Editing a minibinder against a bacterial peptidyl-prolyl cis-trans isomerase

The target is a bacterial peptidyl-prolyl cis-trans isomerase.

Target sequence: MTIAENTIAENKVVTLHYKLTDNEGAVIDQSDDGSFLYLHGAQNIIPGLENALTGKTNGDELSVSVSPEEGYGEHDDSRVASVPRDRFPADGEIEPGMQFRAQSPEGEMDVVTVTEVSDATVTVDSNHPLAGVQLNFEVKIVDIRDATAEELEHGHAHGPEGHHHH

Starting binder: QKNKFLDKEKLKPIKLEYKKENGKRKFIVYDYDYEDGKYKVYEYTFYADSYGVYYEKDDYDDLGKDFKEYIERNYNFLR

Predicted complex (target, then binder):
């Protein structure tokens, strides 16, 4: 006899505790107060994590490692560029790790991070901050409920505090 | 290559911080103001899902509009 355990499946709203780290153990993000929920099957979370959570039940704890390919992508060298030094403010020291806003005349915006400085140029990187990073999740499943018709219609979970952006 | 779109103007210093406080995500922008010669600080409290990034308070300037798309691409850690 199969017990109808409340398991994670499409159209469930799941509440998680999680801790996300990189391979050096640095904490990237975490939630442990019951405030994070998502709608399963709606691409609300990273596919690698969503796939690992499918079929789990309340109280389950798991470690999930997500490759860069399944996370935020591999580091893309074409997003690294050398920029003439005179494009930077004349007064400031420029060091690796500093960030700069780059913007088109049309208002399209990106943020670039300095990786190398030379006499003539500054090398900047516009990759996602987690490009090339393996994501290590420690997860506890706190609650699983059916999505409401409104949540399904909108394609995302409505938290305990409610979201009034609709 | 993408920063070439600002060829006529110098690049503008910025600092971005992410933290979680009282169960809410915060994104802090230190935006350099050339007129004042210092960073102006903006704080955005938000949550995120696959649909987008949602600010607790719809309180942002023109820079905030550009930053919403940027945050959605780069700081929706679970999406």
């Amino acid at each position: 006899m199969t017990i109808a355990e409340n398991t994670i499946a499409e159209n469930k709203v799941v509440t998680l505790h999680y801790k996300l780290t990189d391979n050096e153990g640095a904490v990237i993000d975490q939630s442990d107060d019951g405030s994070f929920l998502y709608l399963h099957g709606a691409q609300n979370i990273i596919p690698g994590l969503e796939n690992a959570l499918t079929g789990k039940t309340n109280g389950d704890e798991l470690s999930v490692s997500v490759s860069p390919e399944e996370g935020y992508g591999e580091h893309d060298d074409s997003r690294v560029a050398s920029v003439p030094r005179d494009r930077f403010p004349a007064d400031g020291e420029i060091e690796p790790g500093m960030q700069f806003r780059a913007q088109s005349p049309e208002g399209e915006m990106d943020v670039v991070t300095v990786t190398e400085v030379s006499d003539a140029t500054v090398t900047v990187d516009s990759n996602h901050p987690l490009a090339g990073v393996q994501l290590n999740f420690e997860v506890k499943i706190v609650d699983i409920r059916d999505a409401t018709a409104e949540e399904l219609e909108h394609g995302h979970a409505h938290g305990p505090e409610g979201h009034h952006h609709h | 290559q993408k920063n070439k779109f600002l060829d006529k103007e110098k690049l503008k210093p910025i600092k971005l911080e992410y933290k979680k406080e009282n169960g809410k995500r915060k994104f802090i922008v230190y935006d350099y103001d050339y007129e004042d010669g210092k960073y102006k600080v903006y704080e955005y409290t938000f949550y995120a899902d696959s649909y987008g990034v949602y600010y607790e308070k719809d309180d942002y300037d023109d820079l905030g509009k550009d930053f919403k798309e940027y945050i959605e691409r780069n700081y929706n850690f679970l999406r």

Each effect reported here rests on how a model rates a predicted interface, so structures and outcomes alike are computed rather than measured.

Candidate 1: What does D31W/R79L do to the starting binder, the first parent?

Prediction: Binding is about the same, so the parent stays. Binder D31 trades its salt bridge with target R101 for a glancing tryptophan contact, and position 79 only brushes the target as either arginine or leucine. The salt bridge appears dispensable in this combination.

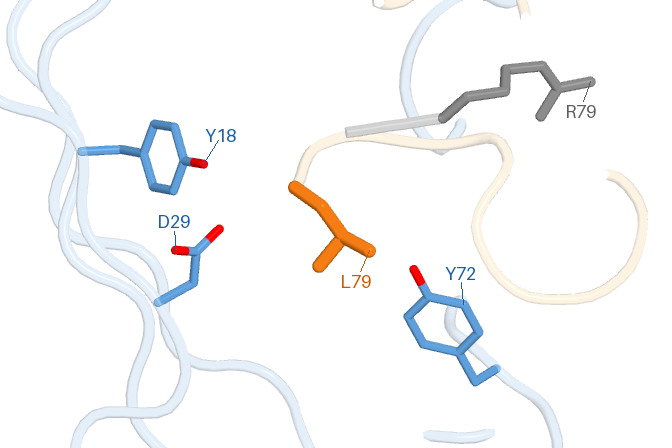
R79L near target Y18, D29 and Y72, with the parent laid onto the new pose, the old side chain gray, the new one orange and target residues blue. Dashes in these pictures mark polar contacts in a single prediction; the text follows the consensus of the predictions, so the two can differ.

Candidate 2: How does D7E/K15L/Y47E fare?

Prediction: A large loss, and the edits are dropped. In the parent, loop residue D7 forms a salt bridge with target R87, K15 grazes target Q99, and Y47 packs against and hydrogen-bonds to target H163. The edits all make the binder more negative, but the candidate cannot be placed reliably, so contacts cannot explain the loss.

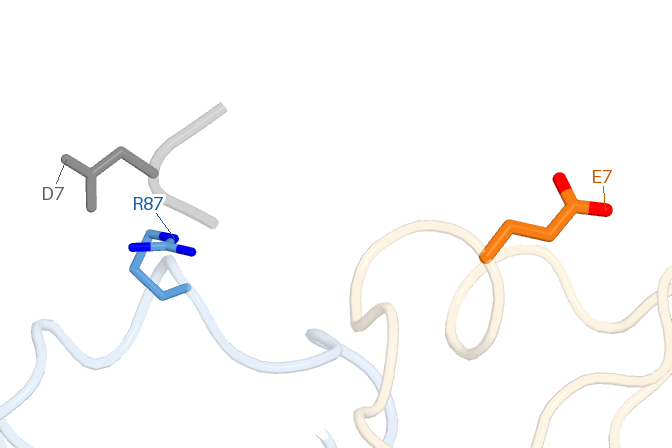
D7E beside target R87, with the candidate laid onto the parent's pose.

Candidate 3: What follows from I14K/Y54K?

Prediction: The candidate is expected to bind far worse and is discarded. Binder I14, in the first strand, pairs backbones with target Q99 and rests against Q99, F100 and R101, while binder Y54 meets target H165. The new pose is uncertain. A lysine may be unwelcome beside the target's aromatic F100 and positive R101, though neither edit is tested alone.

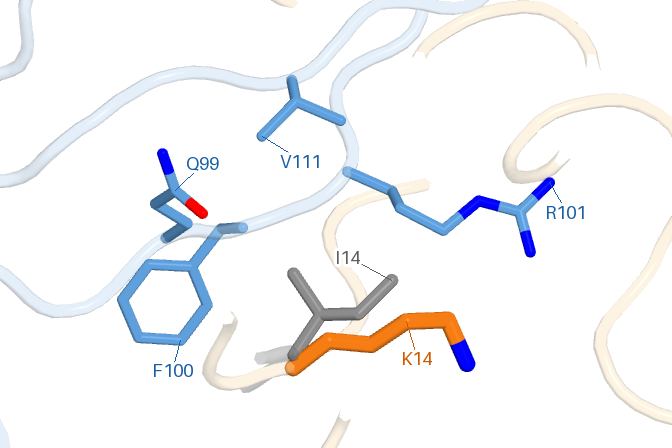
I14K with target Q99, F100, R101 and V111.

Candidate 4: How does I14M/D49L/Y54F compare with the parent?

Prediction: A loss, so the parent stays. Binder M14 keeps the isoleucine's contacts and also reaches target V111. Binder L49 grazes target F36, where the aspartate had no steady partner, and binder positions 54 and 47 lose target H165 and H163. Flexible methionine may suit a strand less well than branched isoleucine, but the contacts single out no cause.

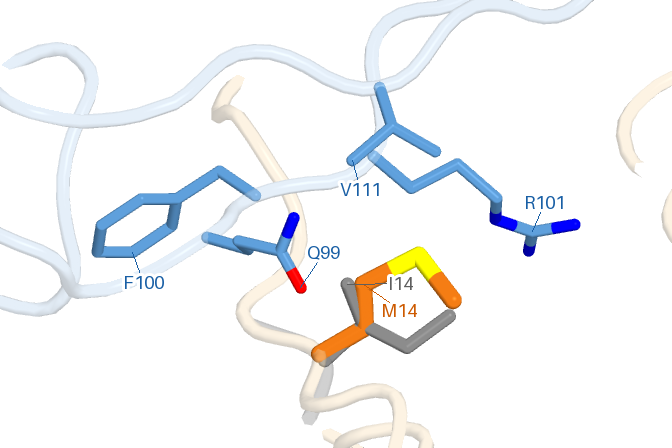
I14M among target Q99, F100, R101 and V111.

Candidate 5: What happens with R25A/D49A?

Prediction: Modelled binding is worse, and neither edit is kept. Binder R25, in the second strand, hydrogen-bonds to target Y18 and forms a salt bridge with target D29. Alanine can do neither, which plausibly contributes, although binder K20 now pairs with D29. Binder A49 adds only a faint touch on target F36.

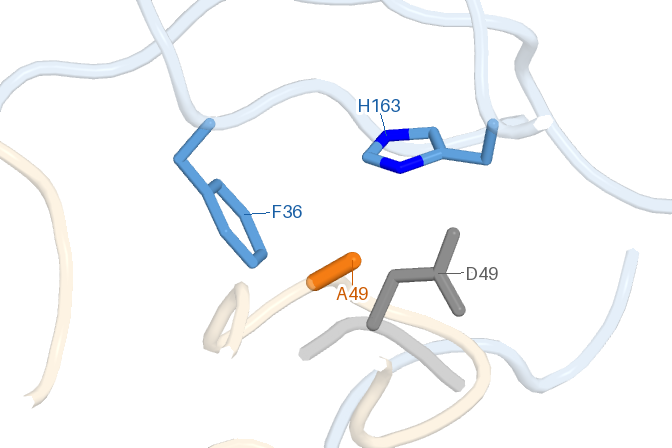
D49A near target F36 and H163, with the parent laid onto the new pose.

Candidate 6: What is the effect of L6Y/Y47A?

Prediction: Little changes, and the parent remains. Binder loop position 6 keeps its backbone hydrogen bond to target R87, but leaves target Q103 to settle among the hydrophobic A81, V83, A102, V112 and V124. Meanwhile, alanine at binder position 47 gives up target H163. The effects may cancel, or both may be small.

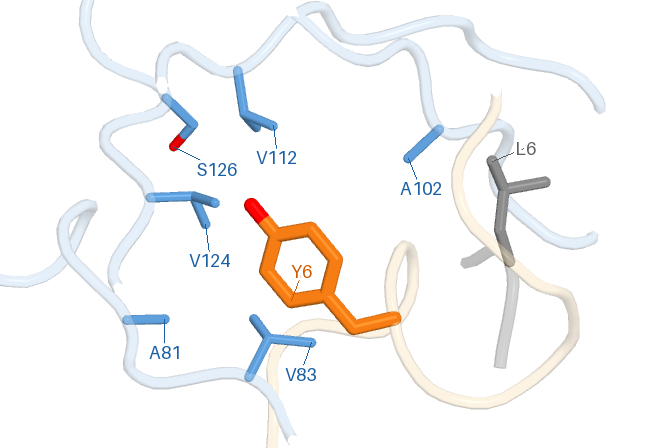
L6Y with target A81, V83, A102, V112 and V124, the parent laid onto the new pose.

Candidate 7: Where does L16K/F67P/R79N lead?

Prediction: To a large loss, so the edits are dropped. The parent's L16 and F67 lie against target V111 and M109 respectively, while its R79 makes only light contact. No trustworthy pose emerges for the candidate. Proline may disrupt the binder's helix and lysine may fit a nonpolar site poorly, but both explanations are inferences.

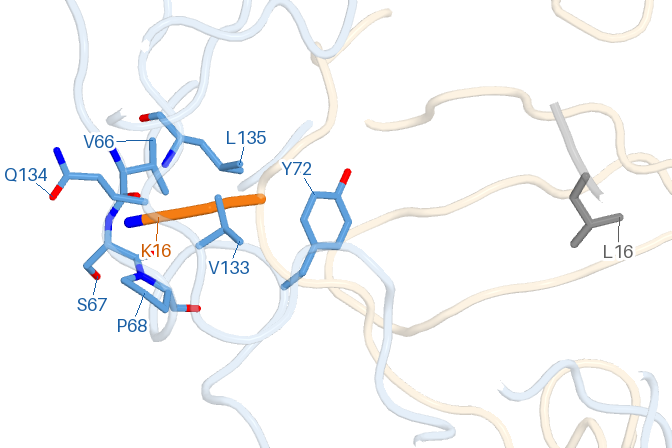
L16K with target V66, P68, Y72, V133 and L135, the candidate laid onto the parent's pose.

Candidate 8: What comes of P13I/L16A/R25E?

Prediction: This candidate is expected to bind worse and is set aside. In the parent, P13 sits against target P89 and F100, L16 against target V111, and R25 engages target Y18 and D29. A glutamate could repel that aspartate, consistent with the loss when candidate 5 removes the same arginine. The new pose is too doubtful to confirm this.

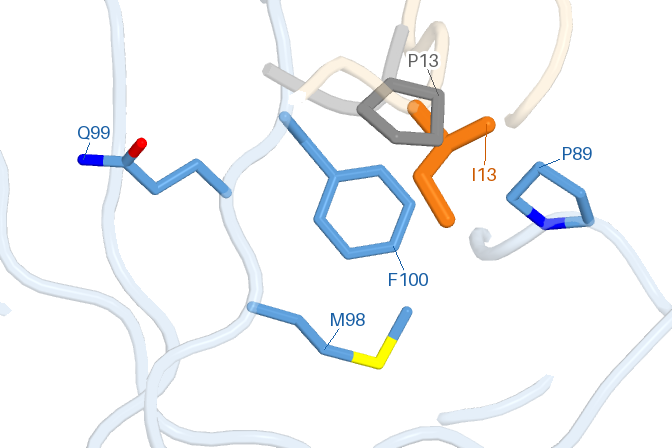
P13I beside target P89, M98, Q99 and F100.

Candidate 9: How does L6Y/D66Q fare?

Prediction: A gain, and this candidate becomes the parent. In the binder's helix, Q66 still lies against target M109 but lacks the aspartate's hydrogen bond to target Q103. Binder Y6 loses the leucine's contacts and, unlike in candidate 6, finds no steady partner. Elsewhere, binder K24 gains a salt bridge with target E161, and binder F77 packs against target Y72. Removing a negative charge near target E108 and D110 may help, though D66Q is not tested alone.

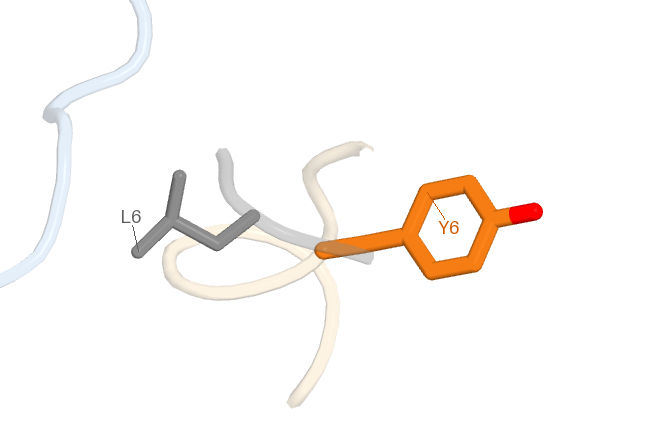
L6Y with the parent laid onto the new pose and no target residue close enough to draw.

Candidate 10: What does I14T/Y51L/L78F do?

Prediction: It is expected to bind worse, so the parent stays. Binder T14 keeps the backbone pairing with target Q99 but no longer reaches target V111, while binder L51 still meets target H156. Near the binder's end, F78 retains target Y18 and F36, loses F137, and shifts its backbone hydrogen bond from target I46 to I45. Threonine may offer too little nonpolar surface, or phenylalanine may be too bulky for this aromatic pocket.

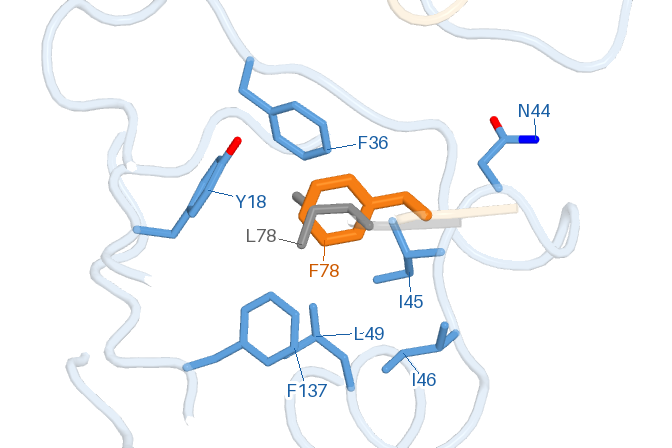
L78F among target Y18, F36, I45, I46 and F137.

Candidate 11: What is the result of Y18E/V29I/G64A?

Prediction: No appreciable change, and the edits are not kept. The binder's Y18 only grazes target D29, and its glutamate replacement has no lasting contact. Binder positions 29, in a strand, and 64, in the helix, have no steady target partner before or after, which probably explains their tolerance.

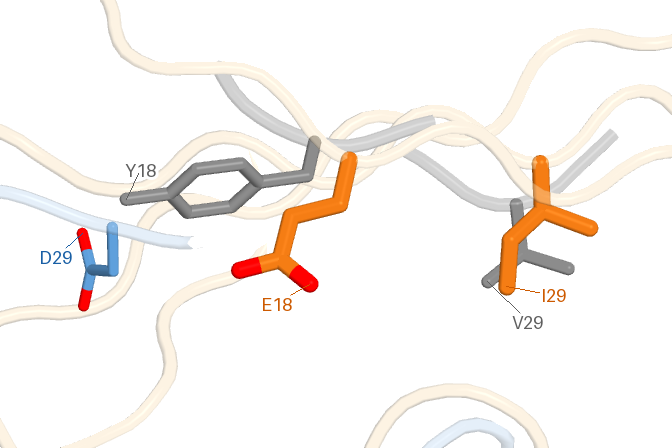
Binder edits Y18E and V29I with target D29.

Candidate 12: How does the binder respond to F67D/R73N?

Prediction: With a large loss, and the parent stands. Both edits lie in the helix. Binder F67 packs against target R101 and M109, whereas aspartate offers only a salt bridge to R101. Binder N73 keeps a backbone hydrogen bond to target H128 but loses the arginine's salt bridge with target E108 and hydrogen bond to the M109 backbone. The new charge pair apparently cannot replace what is removed.

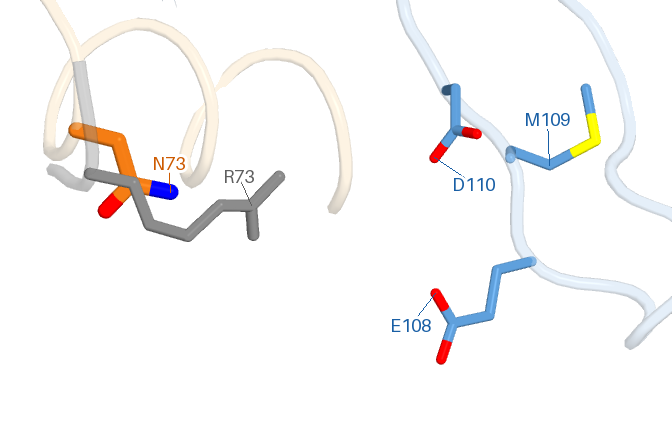
R73N near target E108, M109 and D110.

Candidate 13: What happens with S50D/F67Y?

Prediction: Binding is about level, and the parent is retained. Binder loop residue S50 touches target F36 and hydrogen-bonds to the backbone of target L37, while aspartate merely skims target H156 and A157. Binder Y67 stays against target M109. Set beside the candidates carrying proline or aspartate there, this suggests that an aromatic ring suits position 67.

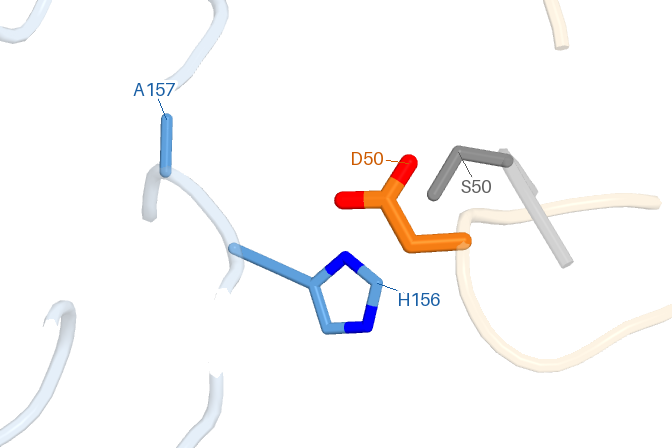
S50D near target H156 and A157, with the parent laid onto the new pose.

Candidate 14: What follows from K10S/Y39N?

Prediction: Essentially no change, so the parent stays. Serine at binder position 10 gives up the lysine's packing against target R87, and binder D7, E9 and L11 lose backbone hydrogen bonds to that arginine, although binder K8 now leans on it. Binder N39 loses the tyrosine's faint contact with target P89 and D91. The binder's opening loop seems able to rearrange at little cost.

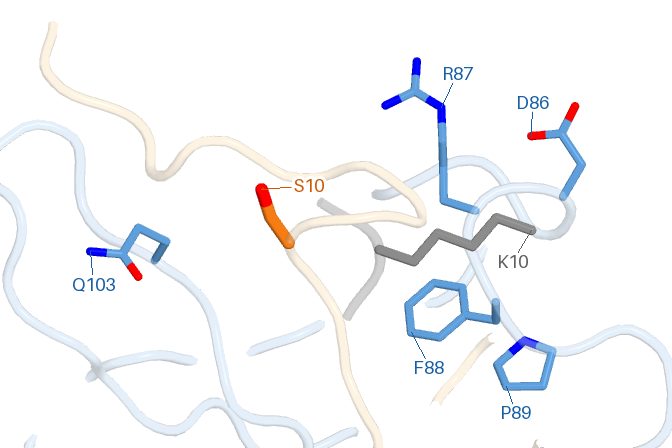
K10S with target D86, R87, F88, P89 and Q103.

Candidate 15: How does D31S/F77M compare with the parent?

Prediction: The two come out about equal, and neither edit is carried forward. Binder S31 replaces the salt bridge to target R101 with a hydrogen bond. Binder F77 nestles against target L20, I28, D29, Y72 and L130, a patch that methionine only brushes. The contacts do not explain why losing this packing costs so little.

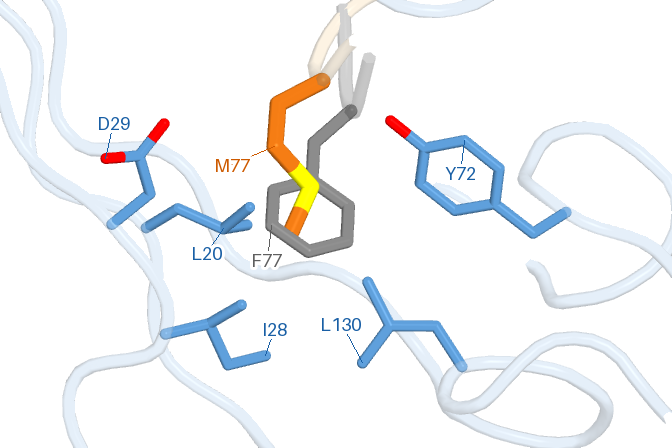
F77M among target L20, I28, D29, Y72 and L130.

Candidate 16: What is the effect of Y6L/K20R/L78P?

Prediction: The candidate is expected to bind better and becomes the parent. The restored binder L6 touches target V83 and regains its backbone hydrogen bond to target R87. In the first strand, arginine at position 20 exchanges the lysine's links to target S31 and D33 for a salt bridge with D29 and a hydrogen bond to the Q30 backbone. Binder P78 keeps the leucine's contacts with target Y18, F36, F137 and I46. A compact, rigid proline may suit this aromatic pocket, but no edit can be credited alone.

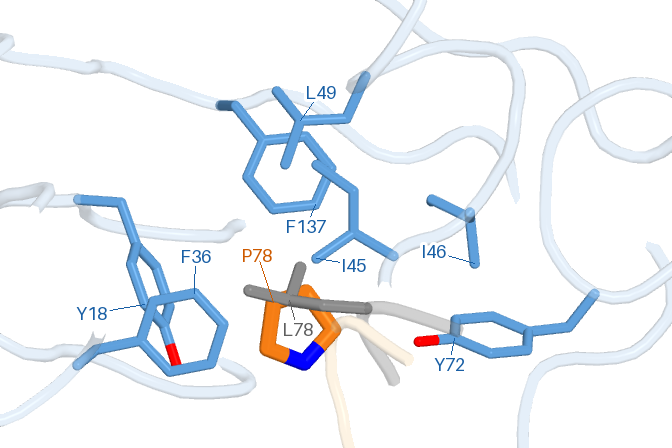
L78P among target Y18, F36, I46, L49 and F137.

Candidate 17: What comes of K12Y/Y70F?

Prediction: A gain, and both edits are kept. Like the lysine, binder Y12 pairs backbones with target R101 and packs against it, but it brings a neutral ring instead of another positive charge. In the helix, binder F70 keeps target V111 and lets go of D110. Binder K4 and K24 also gain salt bridges with target E108 and E161 respectively. Less repulsion or a better nonpolar match could be responsible, and the paired edits leave this open.

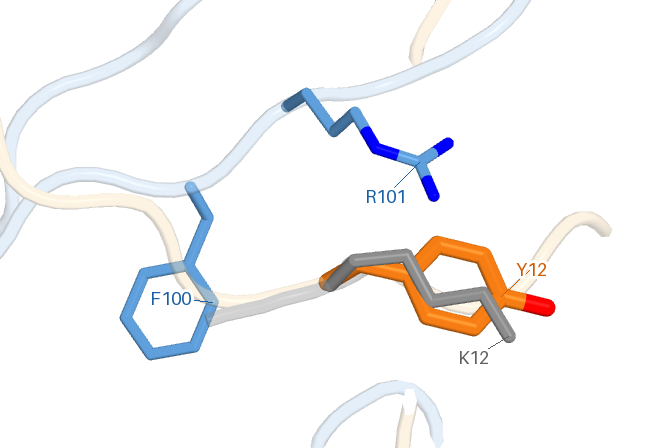
K12Y beside target F100 and R101.

Candidate 17 is the best design overall, differing from the start by K12Y/K20R/D66Q/Y70F/L78P. It is predicted to bind far better than the starting binder, and its interface is modelled with confidence.

Final binder: QKNKFLDKEKLYPIKLEYKRENGKRKFIVYDYDYEDGKYKVYEYTFYADSYGVYYEKDDYDDLGKQFKEFIERNYNFPR

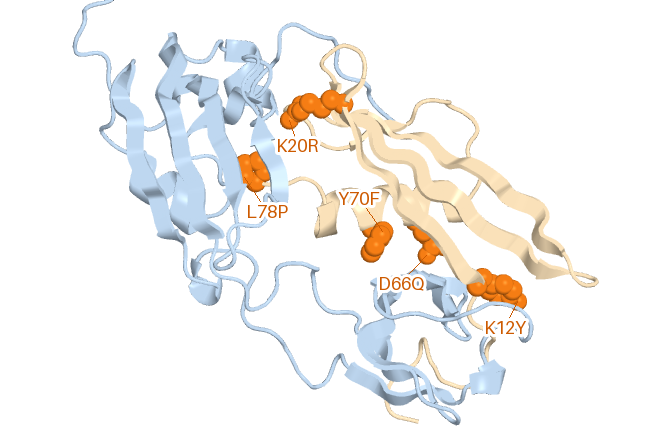
The whole final complex, with the target pale blue, the binder pale orange and side chains that differ from the start as orange spheres.

For this target, the predictions favor a binder strand that pairs with target Q99 to R101, carrying a neutral aromatic at position 12, proline at 13 and isoleucine at 14. They favor a helix that covers target M109 and V111, with neutral glutamine at binder position 66 and aromatic rings at 67 and 70. The best design also sets proline 78 among target Y18, F36 and F137, and has arginines at binder positions 20 and 25, each of which pairs with target D29 in some models, though not in the final one. Binder positions 10, 18, 29, 31, 39 and 64 appear tolerant of the replacements tried, as does 77 despite its packing.

The predictions argue against lysine, threonine or methionine at binder position 14, lysine or alanine at 16, proline or aspartate at 67, phenylalanine at 78, and removing the arginine at 25 or 73. Every candidate combines edits, so each of these preferences remains an inference about an individual position.